User: The target is a bacterial growth inhibitor.

Target sequence: MTSITIYDAGDLVLVAFPHTVGTVATYRPALVIVDNGDSDVLLARVTTQIHQSPYDILISDWRGAGLLAPSVLRLHKLATLEKSLVRRRLGSLQRIDRSSVSEAFGRMLGNW

Starting nanobody, numbered sequentially along the chain: QVQLQESGGGLVQAGGSLRLSCAASGRTSSLEAMGWFRQAPGKEREFVTAILLKIGNTNYADSVKGRFTISRDNAKNTAYLQMNSLKPEDTAVYYCAGNASDYYNDPEFWNYWGQGTQVTVSS

A model of the two together, with the target as the first chain:
Amino acid sequence: MTSITIYDAGDLVLVAFPHTVGTVATYRPALVIVDNGDSDVLLARVTTQIHQSPYDILISDWRGAGLLAPSVLRLHKLATLEKSLVRRRLGSLQRIDRSSVSEAFGRMLGNW
Amino acid sequence: QVQLQESGGGLVQAGGSLRLSCAASGRTSSLEAMGWFRQAPGKEREFVTAILLKIGNTNYADSVKGRFTISRDNAKNTAYLQMNSLKPEDTAVYYCAGNASDYYNDPEFWNYWGQGTQVTVSS
């Protein structure tokens, strides 16, 4: 029997994205939004590409979070993925960036 | 589906300089990062430097900061490593690496590898 890994909200993880036929797998960071203790995890996309939509957050302390480059959180790009696709925990968002995420989700839900 | 070929290795005196090149061919539009690792005899392959091809962001291992510079020429699909102020401890096989995503300094997460080029720094 294998225990299920539990991730904390605010963790940065490296996720394997399998490709269609003829391409290699890619590994990209993602932000853990919530882990409810089952075999899946809710993630938001992390990218080094510049985006300026209302729910894109430029990470202020990307080094402290365990990222290797200036990165953007895409909070409207959510996906629930199997935990088997998570390859490594990179670190966790620092306080200033967690505050930005919380504020942005508040705005998102205020329009719902 | 991407091939990497290094050139420019050799023997150099301590304090000298050397410039490595890595030419990428094949489906190079899938590359997002290029970088360099090195492996000394009896040691694990270690991260040296990387560059994000689109935005030009770079990272360096602490042991090479201020001495080594990575650059790229996107029109030629080529990355360069300028190595200055070389020390005997820089002696290693230098591997070019390419990635279809952002980069991480763990070699496990890099997609493509060159065959390596020997750099030997004599005292």

Model: All structures and binding outcomes here are predictions, with no measurements behind them.

User: The first design is Y103Q+D106E, in the binder's CDR3. Y103 rests against target L68, and D106 forms a salt bridge with target R88. What is the expected effect on binding?

Model: It is expected to diminish binding, so the starting nanobody remains the current lead. The model cannot place the variant reliably. Losing an aromatic ring against leucine may be the cost, but this design alone cannot separate the mutations.

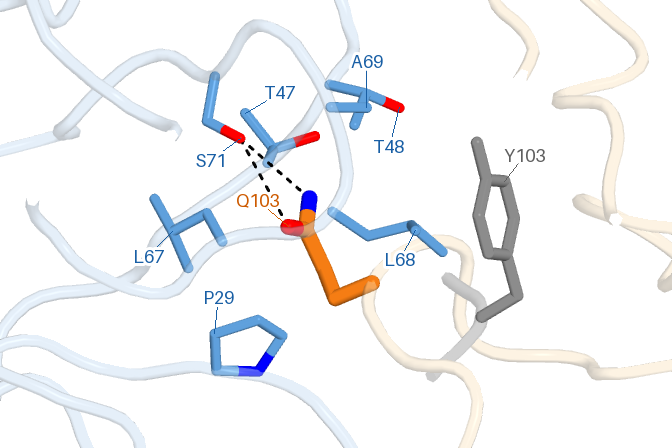
Y103Q near target P29, T48, L68 and A69, with the old side chain gray, the new one orange and target residues blue. In every panel, a dashed line is a polar contact in that particular model; the text counts only contacts that most of the models share.

User: N105 in CDR3 only grazes target L68. In which direction does N105R push binding?

Model: Downward, by prediction, and no dependable pose emerges. A long, positive arginine may be a poor neighbor for that hydrophobic leucine.

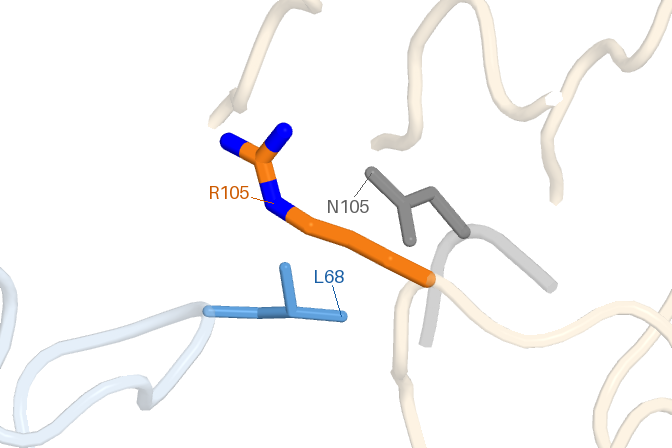
N105R beside target L68.

User: Suppose D106E were introduced alone, at the salt bridge to target R88. What would happen?

Model: Predicted binding hardly changes, and the mutation is not kept. E106 still pairs with target R88, which suggests that this contact accepts either length of acidic side chain. It also makes Y103Q the likelier cause of the earlier drop.

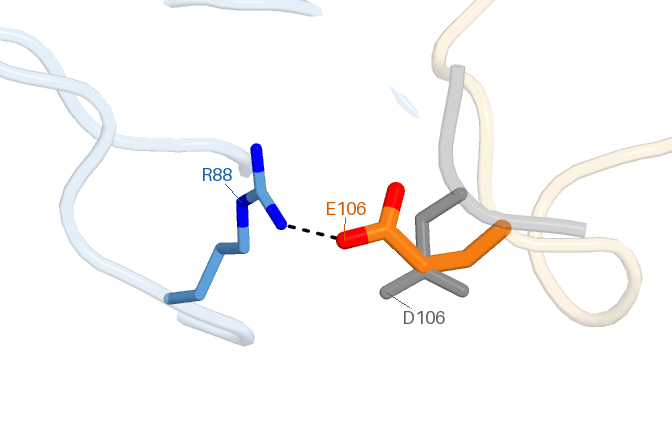
D106E beside target R88.

User: I'm considering ordering N57L+D106E. N57 in CDR2 lies against target A69, and D106 pairs with target R88. Is it better or worse than the current lead?

Model: Worse; predicted binding drops, and the new contacts are uncertain. Since D106E alone is neutral, the leucine is probably responsible. Simply making position 57 hydrophobic does not seem to help.

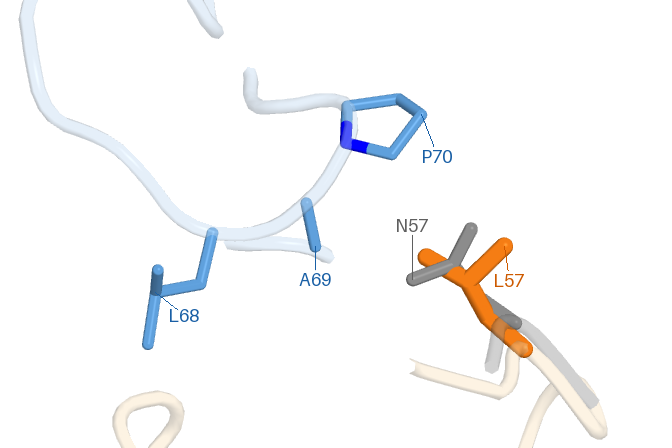
N57L near target L68, A69 and P70.

User: N59 in CDR2 hydrogen-bonds to the backbone of target L68. What effect is expected from N59V?

Model: It is expected to diminish binding sharply. No trustworthy pose is found, but valine's side chain cannot form hydrogen bonds, so the binder plausibly loses an anchor on this target loop.

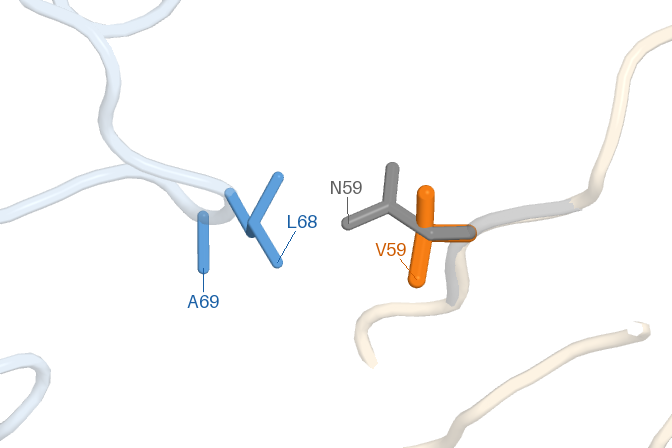
N59V laid onto the earlier design's pose, near target L68 and A69.

User: N57 contacts target A69, and Y103 contacts target L68. Which way does N57R+Y103E move binding?

Model: Downward in the prediction, with no settled placement. Both mutations put charges where the binder meets nonpolar side chains, which may be unfavorable, though their separate effects are unknown.

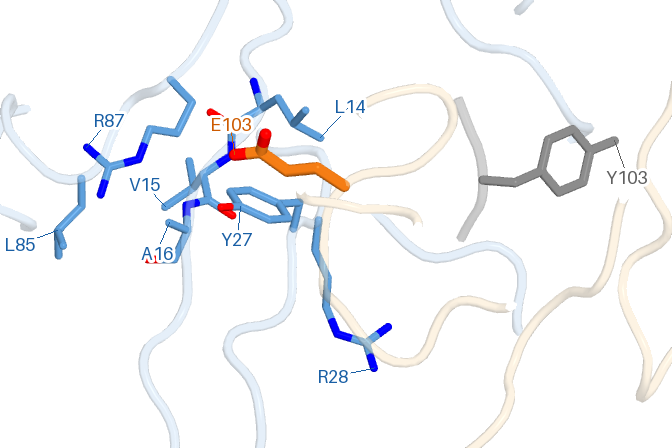
Y103E laid onto the earlier design's pose, near target L14, Y27, R28 and R87.

User: Suppose the binder carried N57L+F109W. N57 touches target A69, while F109 in CDR3 nestles against target L14, Y27 and R88. What would happen?

Model: Binding is predicted to weaken, and the pose is unresolved. Tryptophan may be too bulky for the phenylalanine's site, but N57L already appears in a weaker design, so F109W cannot be singled out.

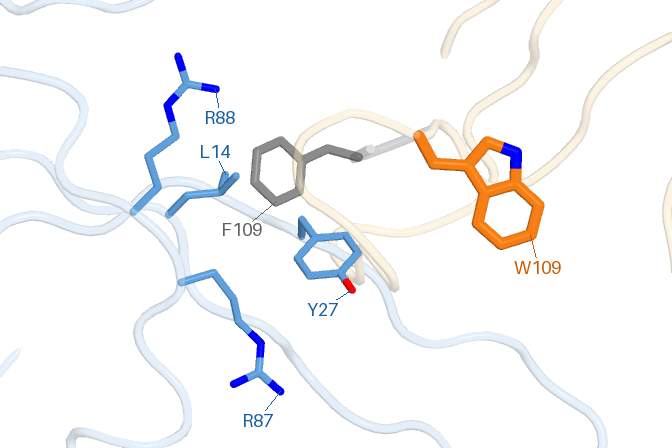
F109W laid onto the earlier design's pose, among target L14, Y27, R87 and R88.

User: N59L replaces the asparagine that bonds to the backbone of target L68. Does it bind better or worse than the current lead?

Model: Far worse, by prediction, with no reliable pose. Valine and leucine differ in size and branching yet both fare badly, which points to the missing polar amide.

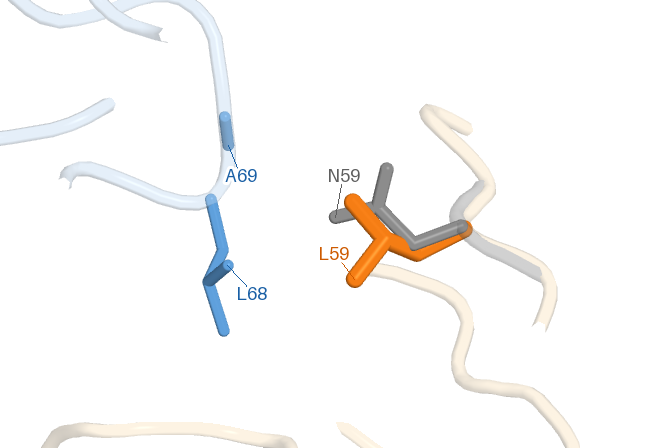
N59L laid onto the earlier design's pose, near target L68 and A69.

User: What is the expected effect of D106L, at the aspartate that pairs with target R88?

Model: It is expected to reduce binding. The new contacts cannot be read with confidence, but leucine cannot form a salt bridge. Since glutamate is tolerated, the negative charge seems to be what matters.

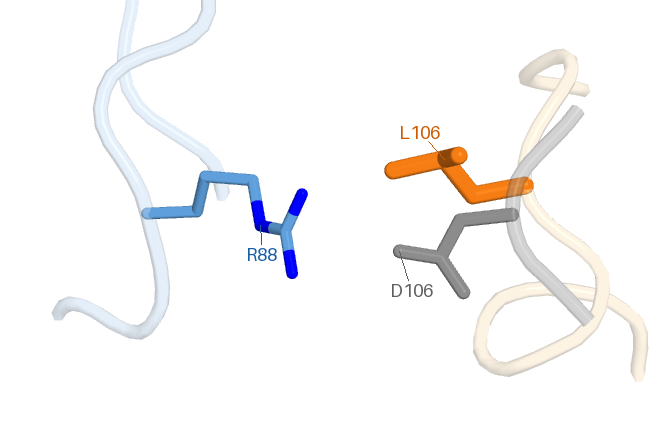
D106L beside target R88.

User: W110 in CDR3 has no steady contact with the target. In which direction does W110I push binding?

Model: Strongly upward in the prediction, so W110I is carried forward as the current lead. I110 makes no lasting target contact either, but nearby binder E108 gains a salt bridge to target R88. The smaller side chain may let CDR3 settle differently, although direct contacts at position 110 do not explain the gain.

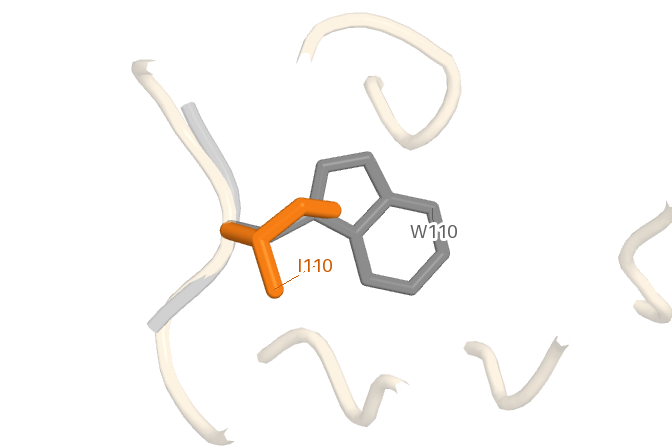
W110I, with no target residue close enough to be drawn.

User: In this lead, CDR3's D102 sits against target T48 and hydrogen-bonds to its side chain and backbone, while N105 leans on target L68. What would happen with D102Q+N105I?

Model: Binding is predicted to weaken. Q102 touches target P29 and T48 without those hydrogen bonds, I105 stays against target L68, and binder N57 gains packing against target A69. The lost bonds are a plausible cause, though neither mutation is tested alone.

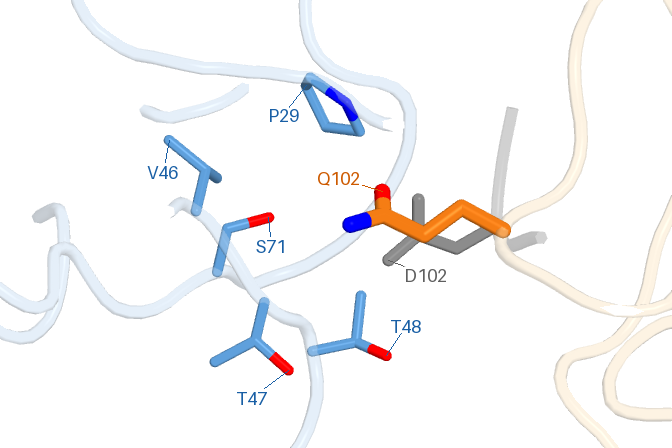
D102Q near target P29, T47 and T48.

User: E108 in CDR3 forms salt bridges with target R87 and R88. Would E108Y be a better or worse variant to order?

Model: Worse; computed binding drops. Y108 hydrogen-bonds to target R87, but a neutral tyrosine probably cannot replace an acid's attraction to the adjacent arginines.

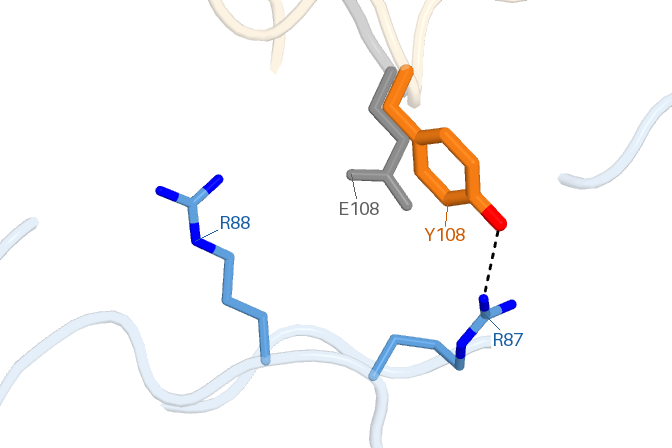
E108Y beside target R87 and R88.

User: S101 in CDR3 hydrogen-bonds to the backbone of target Y27 and lies against target R28. What should I expect from S101E?

Model: A large predicted loss of binding, with no credible pose. Although an acid might seem to suit the nearby arginine, this close approach to the target backbone may leave room only for a small residue.

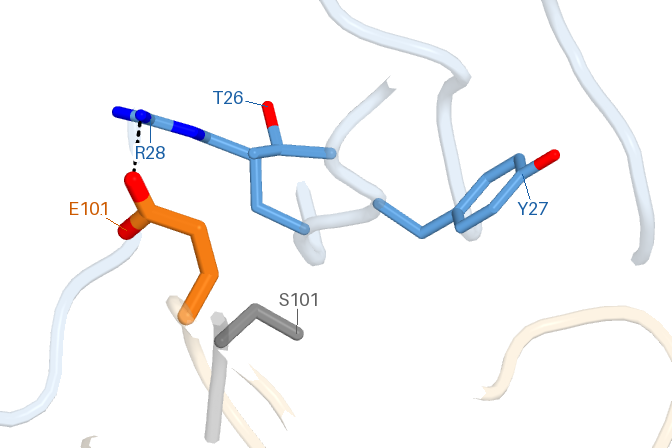
S101E near target T26, Y27 and R28.

User: Y104 in CDR3 presses on target L68 and hydrogen-bonds to its backbone. Which way does Y104W shift binding?

Model: Downward, according to the model. W104 only brushes target L68, and the hydrogen bond disappears. The larger ring system apparently cannot reproduce tyrosine's fit.

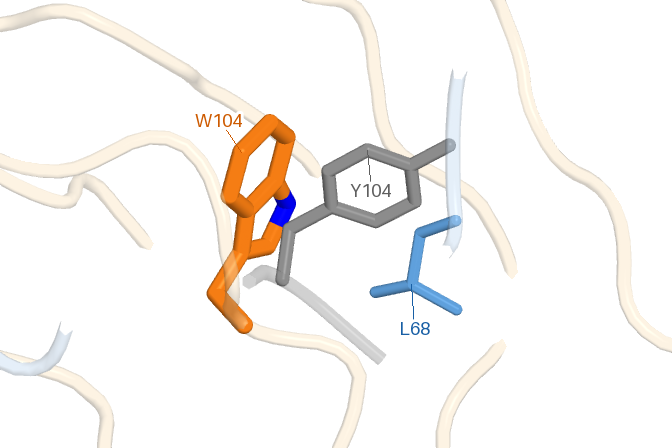
Y104W beside target L68.

User: F109 now lies against target L14, Y27, R87 and R88. Suppose F109G were introduced. What would follow?

Model: Binding is predicted to weaken greatly, and the binder has no well-defined placement. Glycine removes the ring that covers this patch and may also loosen CDR3.

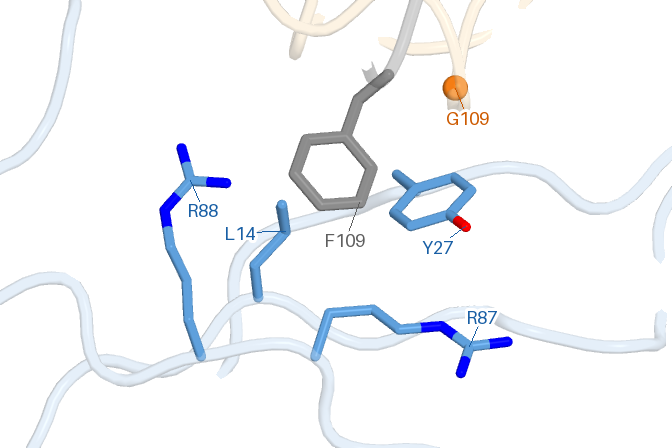
F109G among target L14, Y27, R87 and R88.

User: N57 now only skims target L68, A69 and P70, while D106 pairs with target R88. Does N57F+D106E bind better or worse than the current lead?

Model: Far better, by prediction, and both mutations join W110I in the current lead. F57 packs against target W62, A69 and P70. E106 keeps the bridge to target R88, while binder E108 loses its own bridge to that arginine. D106E alone is neutral in the starting nanobody, so the likelier source is F57, whose flat ring may fit the tryptophan and proline as leucine cannot. However, N57F is not tested alone, and the leucine designs lack W110I.

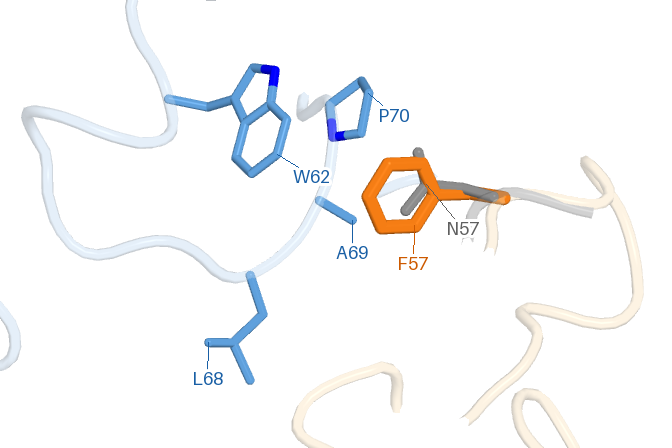
N57F near target W62, L68, A69 and P70.

User: With F57 against target W62, A69 and P70, and N105 against target L68, what is the expected effect of F57Y+N105L?

Model: It is expected to diminish binding greatly. Both new side chains keep the same partners. Binder Y104 loses its hydrogen bond to the backbone of target L68, while binder N59 gains one there. That exchange hints at a shifted fit, but the contacts explain neither the size of the drop nor which mutation causes it.

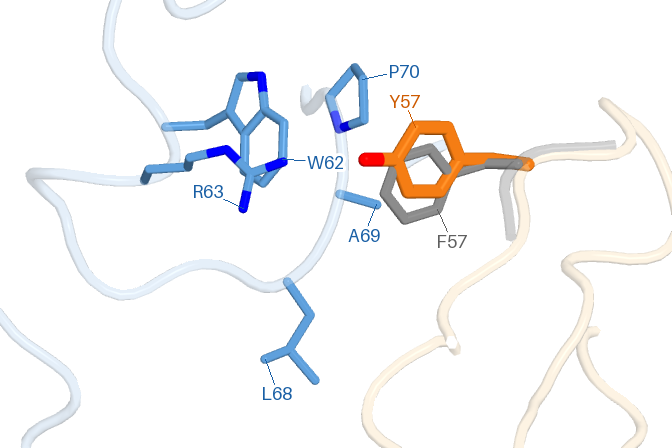
F57Y near target W62, A69 and P70.

User: E106 holds the salt bridge to target R88. In which direction does E106W push binding?

Model: Steeply downward in the prediction. W106 rests on target R88 without pairing with its charge, and binder E108 loses its salt bridge to target R87. As with D106L, a hydrophobic side chain seems a poor substitute for an acid here.

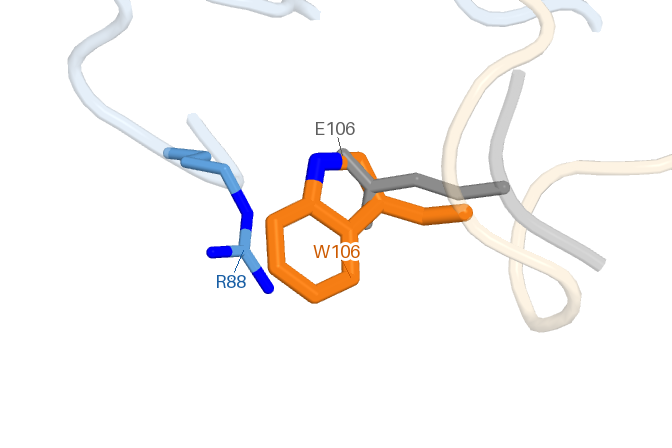
E106W beside target R88.

User: N111 in CDR3 hydrogen-bonds to the backbone of target A25. What would happen with N111L?

Model: Little change in binding is predicted, so the current lead stands. L111 gives up the hydrogen bond and settles against target V24, perhaps a roughly even trade.

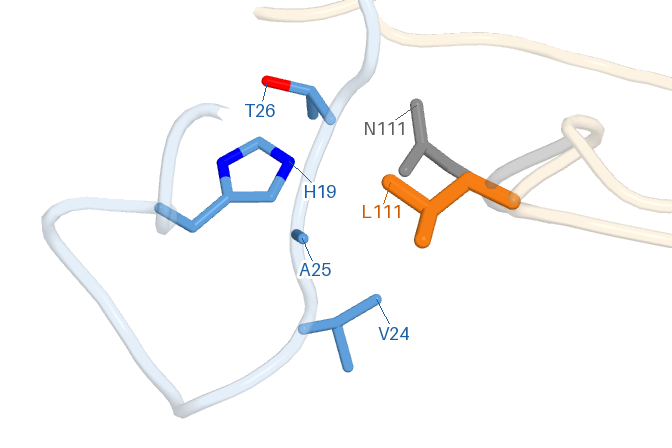
N111L near target H19, V24, A25 and T26.

User: Which design is best overall?

Model: The starting nanobody with N57F+D106E+W110I. It is predicted to bind far better than the start, and its interface is modelled with confidence.

Final sequence: QVQLQESGGGLVQAGGSLRLSCAASGRTSSLEAMGWFRQAPGKEREFVTAILLKIGFTNYADSVKGRFTISRDNAKNTAYLQMNSLKPEDTAVYYCAGNASDYYNEPEFINYWGQGTQVTVSS

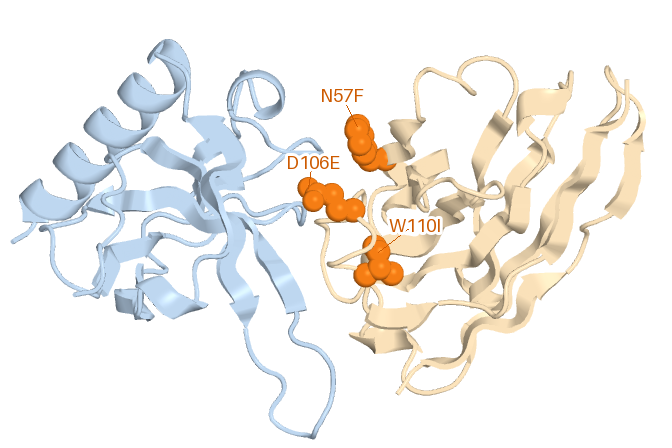
The whole final complex, with the target pale blue, the binder pale orange and the N57F, D106E and W110I side chains as orange spheres.

User: What does this target want from a binder?

Model: The predictions favor aromatic rings on its nonpolar patches. Binder F57 covers target W62, A69 and P70, and binder F109 covers target L14, Y27, R87 and R88. Binder Y103 and Y104 both meet target L68, with Y103 also reaching target L14 and L90.

Around those rings, they favor acids facing arginines: aspartate or glutamate at binder position 106 for target R88, and glutamate at 108 for target R87. Binder E32 pairs with target R28 and binder L52 touches target T48, though neither is varied. Compact polar residues suit the exposed backbone, with binder S101 at target Y27 and probably binder D102 at target T48. Binder N59 is also worth keeping, even though its hydrogen bond is not present in every model. Position 110 does better with isoleucine than tryptophan despite having no steady target contact, and 111 accepts asparagine or leucine.

In the binder, the predictions argue against valine or leucine at 59, glutamate at 101, tryptophan at 104, arginine at 105, glycine at 109, and removing the charge at 106 or 108. Leucine, arginine or tyrosine at 57, and the replacements tried at 102 and 103, also appear only in weaker designs, but always alongside another mutation, so those warnings are less certain.